The target is a nuclear transport factor 2 family protein from a Trueperaceae bacterium.

Target sequence: MNDGDTNDIDSARRDRRTRAVRRYFDACNAASRSIFAEVLRADCVHYFPPNAGGPYRSRDAIADLWIGFVRAVGSSWTIDRLVCDGVQAVVEWTHFKPDAGEHIRGSEWYEFDDDDMIVGIWAHYASARDVERPANQLEGFPYEEQGYPSAPPPLDDAALASRREATGRA

Starting minibinder sequence: SNEIKADLTALIALLREAADEEEYKELKEITEEAQEEIEKLDEKKEEGMDEKEYEKKLEELADKYKKKLEEVAEKHKKKKQ

The predicted pose of the binder on its target:
């Protein structure tokens, strides 16, 4: 017997939506359109702050963006924190661009439909792009002490194989 | 065609990330024009355009707009030197 009336239903939805967000990052790191199709509704919109592009108004456009970044600069991403209340999710992420010798940090919100597909993503960079110092991270925050990566962690073998197949890169 | 669109999308995003406000406005105009042209081409594909003809025209559009984007970026590098 479940521990509280509707709590198990709410927990299950929260767990499914949490998994959808984690799977979305799997799609990015694997450069895999089929994984994007598992979690993004076809008309999903991704909004960005000024100077970062967008909005990207379809699953295919979002996939084009991230696969293009993998192809161009070897991008990979981490989820550094994730909160989901069953209605919305929020991630703190790092986007590593190894070939450009940089990474940026930010957060983003996720909106879902009744089938737990992602229909909206809007990103907030940790700082404005017009700062001269290392941009897109919080001033004075102790990232490494707080467990955030400062270099891209190795991808697993499945993600690497998928990337090579999709982009010609490891 | 997926690779062509991915490469153009990432080029636009990377150039816009590096751009100052003036360069950003120029890149935005080129981006909007490119989106419109690609949308028109995609509509023709849905109406039955031959797949090889579509791929050729998509490559031509991508090359055209890549060149325009790179010209803007180069212009603004020279101004900053």
């Amino acid at each position: 017997m479940n521990d509280g009336d509707t709590n198990d239903i709410d927990s299950a939805r929260r767990d499914r939506r949490t998994r959808a967000v984690r799977r979305y990052f799997d799609a990015c790191n694997a450069a895999s359109r089929s994984i994007f199709a598992e979690v993004l509704r076809a008309d999903c919109v991704h909004y960005f702050p000024p100077n970062a592009g967008g909005p990207y108004r379809s699953r295919d456009a979002i996939a084009d963006l991230w696969i293009g970044f993998v192809r161009a600069v070897g991008s990979s991403w981490t989820i550094d924190r994730l909160v989901c209340d069953g209605v919305q999710a929020v991630v703190e992420w790092t986007h590593f661009k190894p070939d450009a010798g940089e990474h940026i940090r930010g957060s983003e919100w996720y909106e879902f439909d009744d089938d737990d597909m992602i229909v909206g993503i809007w990103a907030h960079y940790a700082s404005a792009r017009d700062v001269e110092r290392p941009a897109n991270q919080l001033e004075g925050f102790p990232y490494e002490e707080q467990g955030y990566p400062s270099a891209p962690p190795p991808l697993d073998d499945a993600a690497l194989a998928s990337r090579r197949e999709a982009t010609g890169r490891a | 065609s997926n690779e062509i669109k991915a490469d153009l999308t990432a080029l636009i995003a990377l150039l816009r990330e590096a751009a100052d406000e003036e360069e950003y406005k120029e890149l935005k105009e080129i981006t909007e024009e490119a989106q419109e042209e690609i949308e028109k081409l995609d509509e023709k594909k849905e109406e039955g355009m031959d797949e090889k003809e579509y791929e050729k025209k998509l490559e031509e559009l991508a090359d055209k707009y890549k060149k325009k984007l790179e010209e803007v970026a180069e212009k603004h590098k020279k101004k900053k030197q």

Nothing here was measured in an experiment: all structures and binding effects are computational predictions.

The first variant carries p.Glu3Gln, near the binder's N-terminus, where the glutamate rests against the target's Arg71. Predicted affinity is essentially unchanged, so the starting design remains the template, the best design so far. Glutamine keeps the contact and adds a hydrogen bond to Arg71, which suggests that a negative charge is dispensable here.

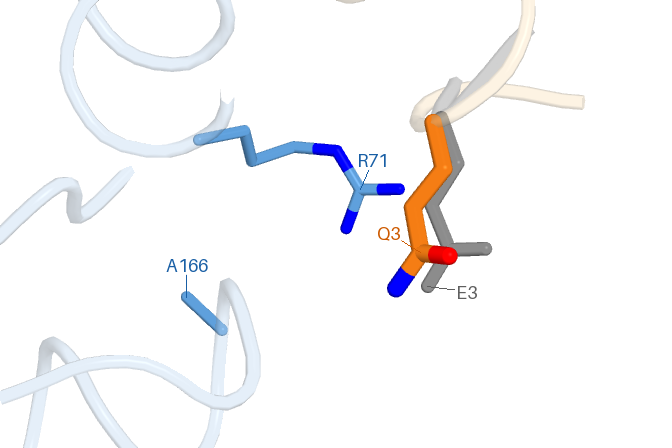
The p.Glu3Gln substitution beside target Arg71 and Ala166, with the old side chain in gray, the new one in orange and target residues in blue. Only one of the repeated predictions is pictured each time, with dashes for its possible hydrogen bonds; some don't hold up in repeat predictions, and the text doesn't count them.

In the binder's first helix, p.Thr9Ile replaces a threonine that lies against target Tyr56, Asp64 and Leu65. The modelled interface deteriorates sharply. The binder can no longer be placed with confidence, perhaps because isoleucine reaches too far for the space available.

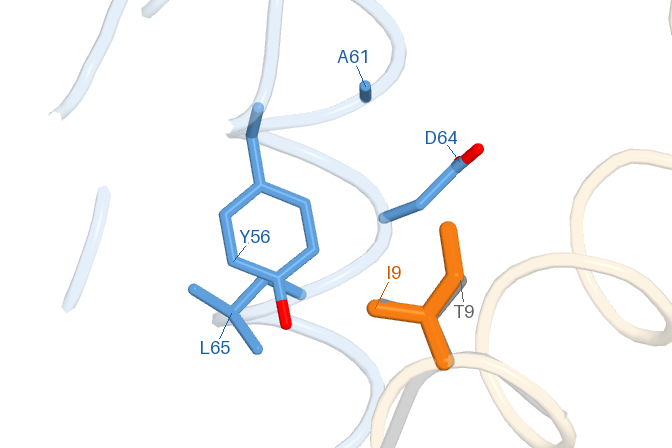
The p.Thr9Ile substitution with target Tyr56, Ala61, Asp64 and Leu65.

Back in the N-terminal loop, p.Asn2Gly removes a side chain that touches the target's Arg33. Predicted affinity falls. The glycine backbone forms a hydrogen bond to Arg33, but this may not make up for the lost packing and added flexibility.

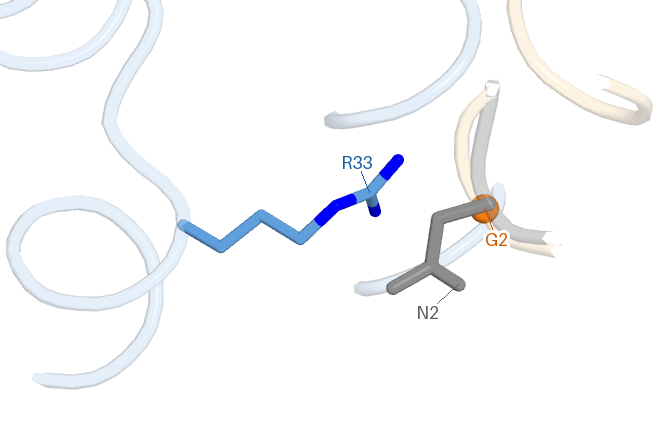
The p.Asn2Gly substitution next to target Arg33.

The next variant combines p.Ala6His and p.Ala13Leu in the first helix. Binder Ala6 sits against target Asp64 and Ile67, and Ala13 against target Phe69. Predicted affinity falls steeply, and no reliable binding position emerges. Larger side chains could hold the helix away from the target, though this pair cannot show which is responsible.

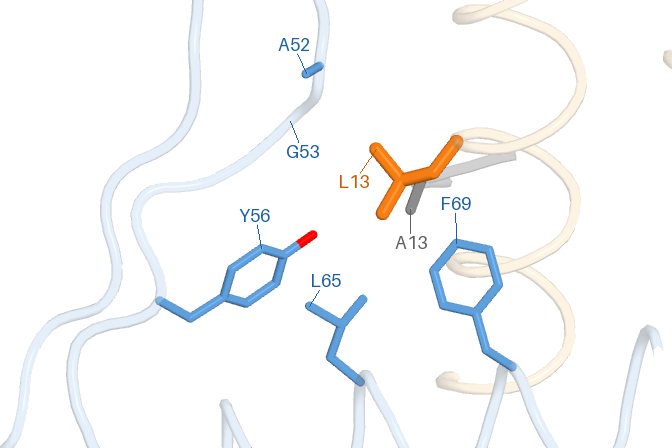
The p.Ala13Leu substitution with target Ala52, Gly53, Tyr56, Leu65 and Phe69.

Another pairing, p.Leu14Ala with p.Arg16Phe, alters a leucine that contacts target Phe69 and an arginine that lies over target Gly53. The modelled interface deteriorates badly, leaving the binder's placement uncertain. Lost hydrophobic contact at position 14, a rigid ring at position 16, or both could be the cause.

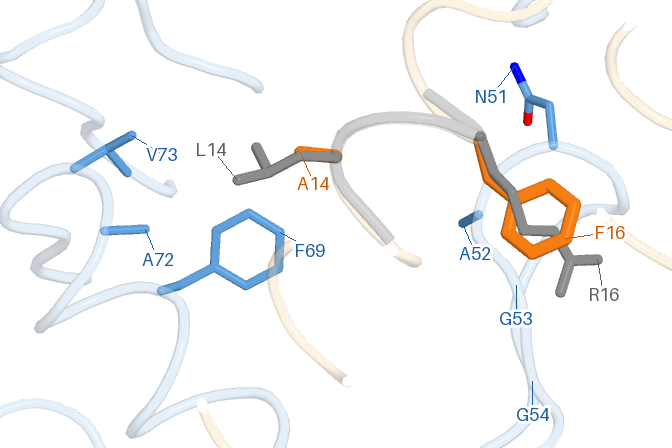
The p.Leu14Ala and p.Arg16Phe substitutions with target Asn51 to Gly54, Phe69, Ala72 and Val73.

With p.Ala13Arg, the methyl group facing the target's Phe69 gives way to a long, charged side chain. Predicted affinity falls a long way. There is no trustworthy model of the complex, but arginine is plausibly too large for this spot, and its charge would be costly to bury.

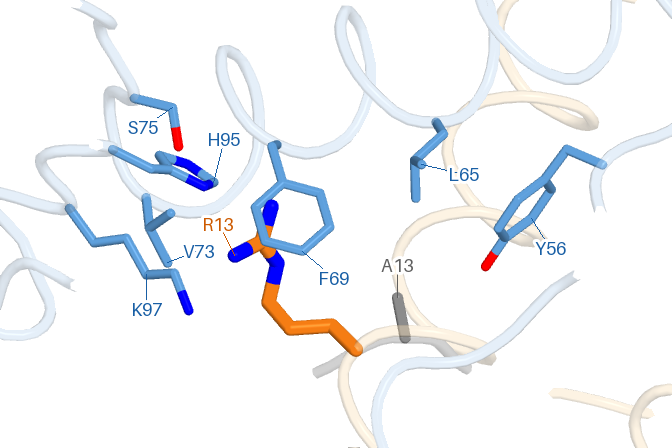
The p.Ala13Arg variant laid onto the template's pose, with target residues including Tyr56, Leu65, Phe69 and Lys97.

At the end of the first helix, p.Ala18Lys changes an alanine that has no consistent contact with the target. The modelled interface improves greatly, and this variant becomes the template. The lysine forms a salt bridge with target Glu102 and leans against Val131, although it also comes near the positive Arg129. Its length and charge probably let it reach partners that alanine could not. It may also offset the repulsion between Glu102 and the binder's own Glu17.

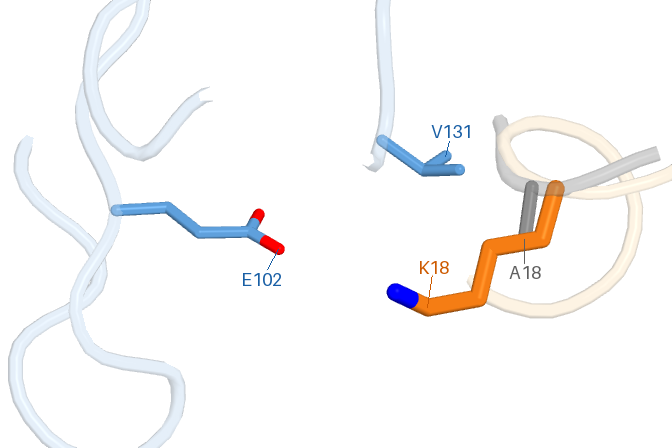
The p.Ala18Lys substitution with target Glu102 and Val131.

On the new template, p.Ala13Leu is tested alone, again at the alanine facing target Phe69. Predicted affinity falls drastically, and the binder has no dependable placement. Leucine is therefore disruptive without any change at position 6. Since both a hydrophobic and a charged replacement fare poorly, size is the likely problem.

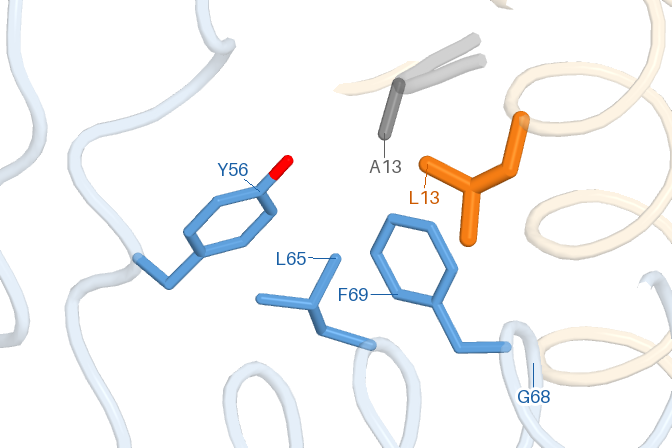
The p.Ala13Leu substitution with target Tyr56, Leu65, Gly68 and Phe69.

One helical turn earlier, p.Ala10Gln replaces an alanine nestled against the target's Gly68 and Phe69. The modelled interface deteriorates severely, with no convincing arrangement of the two proteins. Glycine lets a neighbouring helix come very close, and such a fit probably leaves no room for glutamine.

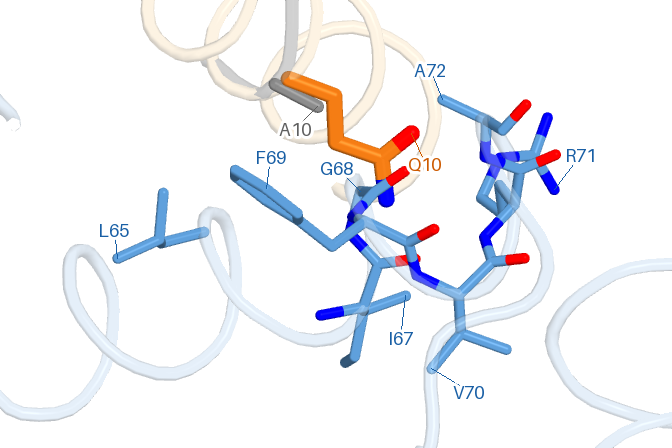
The p.Ala10Gln variant laid onto the template's pose, with target Leu65 and Ile67 to Ala72.

The following variant joins p.Glu3Tyr to p.Thr9Val. In the template, Glu3 touches target Arg71, while Thr9 touches target Asp64 and Leu65. Predicted affinity rises, and both substitutions pass into the template. Tyrosine spreads across target Ile67, Arg71 and Ala166, valine keeps the threonine's contacts, and binder Asn2 loses touch with Arg33. The ring may help by covering more surface, while valine offers a nonpolar group of threonine's size, shorter than the isoleucine tried earlier. Their separate contributions are unknown.

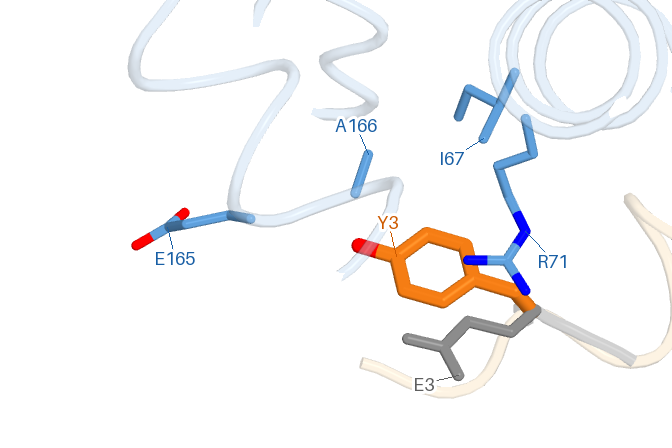
The p.Glu3Tyr substitution with target Ile67, Arg71, Glu165 and Ala166.

Next come p.Tyr3His and p.Ala6Asn together. The tyrosine covers target Ile67, Arg71 and Ala166, and the alanine meets target Asp64 and Ile67. The modelled interface deteriorates so much that the binder's position becomes unclear. Histidine offers a smaller, more polar ring, and asparagine adds bulk at a close contact, so either could be responsible.

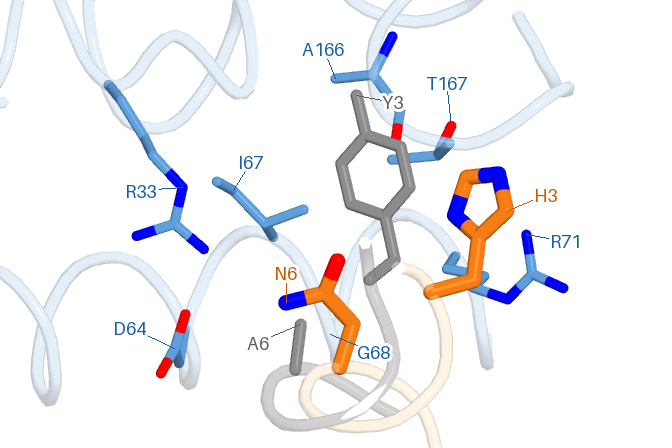
The p.Tyr3His and p.Ala6Asn substitutions with target residues including Asp64, Ile67, Arg71 and Ala166.

The substitution p.Ala6Met changes only that alanine beside target Asp64 and Ile67. Predicted affinity falls heavily. Methionine keeps both contacts and extends to target Gly68 and Arg71, but binder Tyr3 leaves Ile67 and Ala166, instead touching Thr167 and hydrogen bonding to the Gly168 backbone. The larger side chain seems to displace its neighbour, a reminder that extra contacts need not mean a better fit.

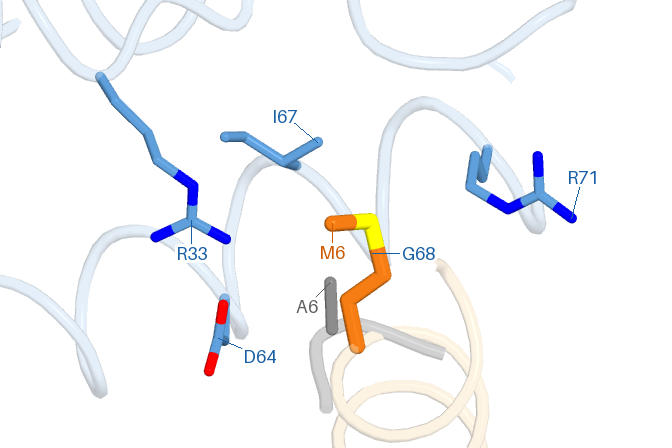
The p.Ala6Met substitution with target Arg33, Asp64, Ile67, Gly68 and Arg71.

With p.Asp7Gln, a neutral amide replaces the binder aspartate that forms a salt bridge with target Arg71. The modelled interface deteriorates markedly, and the complex cannot be modelled with confidence. Glutamine is both uncharged and longer, and either difference could undo the pairing.

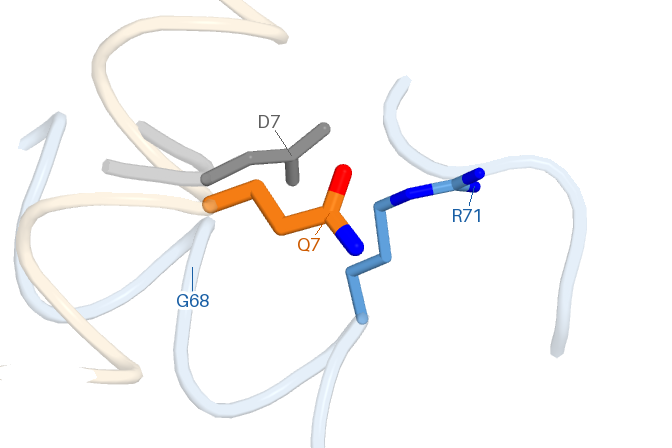
The p.Asp7Gln substitution with target Gly68 and Arg71.

In p.Leu14Ile, the leucine touching the target's Phe69 and Val73 is exchanged for its isomer. Predicted affinity holds about level, and the template stays as it is. Isoleucine loses Val73 but keeps Phe69, so a hydrophobic side chain of this size appears sufficient.

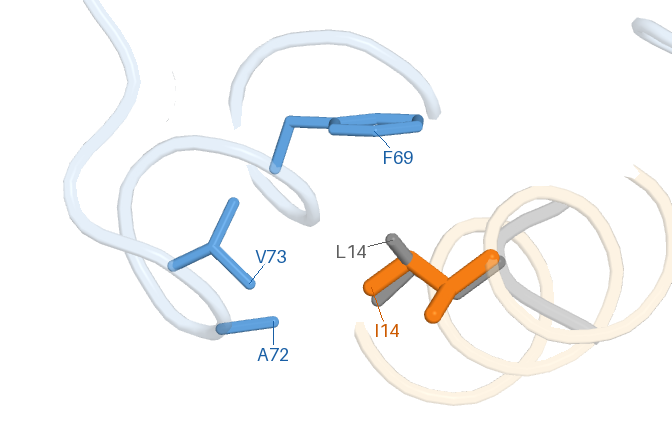
The p.Leu14Ile substitution with target Phe69, Ala72 and Val73.

The substitution p.Arg16Met takes the charge off the binder residue lying over target Gly53. The modelled interface improves, and the methionine is carried forward. It only grazes target Asn51, Gly53 and Arg129, but binder Glu17 gains a backbone-to-backbone hydrogen bond with Asn51, and the backbone of binder Ala19 bonds to Asn51 too. The benefit may be indirect, with a flexible, neutral side chain letting the end of the helix settle against this target loop.

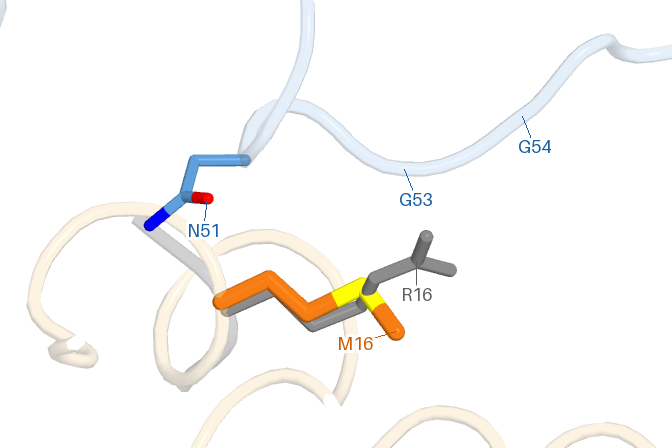
The p.Arg16Met substitution with target Asn51, Gly53 and Gly54.

Two charge-preserving substitutions, p.Glu17Asp and p.Lys18Arg, are made together. Binder Glu17 forms a salt bridge with target Lys97, makes backbone hydrogen bonds with Asn51 and Arg129, and sits near the like-charged Glu102. Binder Lys18 pairs with Glu102 and touches Val131. Predicted affinity shows little change, so the template is retained. Aspartate keeps the Asn51 bond but trades the Lys97 bridge and the Arg129 backbone bond for a salt bridge with Arg129. Arginine still pairs with Glu102, but loses Val131 and approaches the positive Arg129. The gains and losses may roughly cancel.

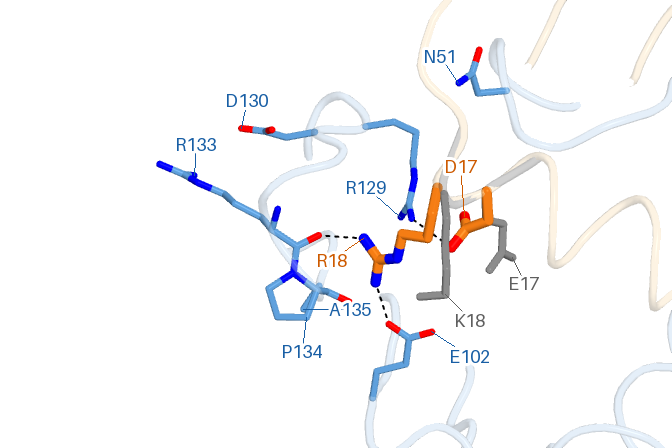
The p.Glu17Asp and p.Lys18Arg substitutions with target residues including Asn51, Glu102 and Arg129.

The substitution p.Asp7Glu lengthens the acid that pairs with target Arg71 by one methylene group. Predicted affinity falls sharply. Glutamate only brushes Arg71, and although binder Val9 gains contact with target Asp64, Tyr3 loses Ile67 and Ala166, and Ala10 loses Phe69. Taken with the glutamine result, this suggests that charge alone is not enough and that the site depends on aspartate's short reach.

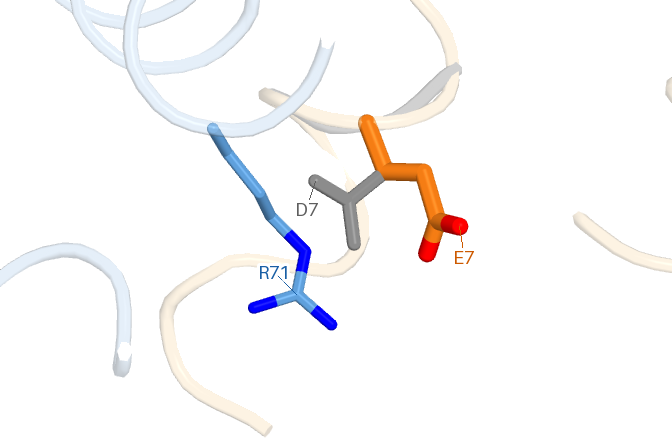
The p.Asp7Glu substitution beside target Arg71.

The best design overall carries p.Glu3Tyr, p.Thr9Val, p.Arg16Met and p.Ala18Lys. Its modelled interface is confident, and its predicted affinity is far above that of the starting design.

Final sequence: SNYIKADLVALIALLMEKADEEEYKELKEITEEAQEEIEKLDEKKEEGMDEKEYEKKLEELADKYKKKLEEVAEKHKKKKQ

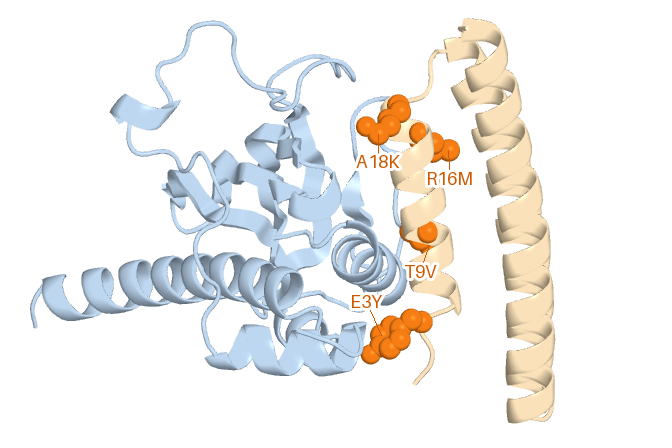
The final complex, with the target in pale blue, the binder in pale orange and the side chains that differ from the start as orange spheres.

For this target, the predictions favor a binder helix that lies close against the stretch from Asp64 to Val73. Binder positions 6, 10 and 13 do best as alanine, facing target Ile67, Gly68 and Phe69. Position 9 suits a compact threonine or valine beside Leu65, and position 14 takes leucine or isoleucine against Phe69. The target's Arg71 is best met by aspartate at position 7, with tyrosine at position 3 covering the adjacent surface in the best design.

At the other end of the helix, the models favor a long, positive side chain at position 18 for target Glu102, and methionine over arginine at position 16, with the nearby backbone hydrogen bonded to target Asn51. An acid at position 17 can pair with the target's Lys97 or Arg129. The changes to avoid are larger side chains at the three close-fitting alanines, isoleucine at position 9, a longer residue at position 7 even if it keeps the charge, and glycine at position 2.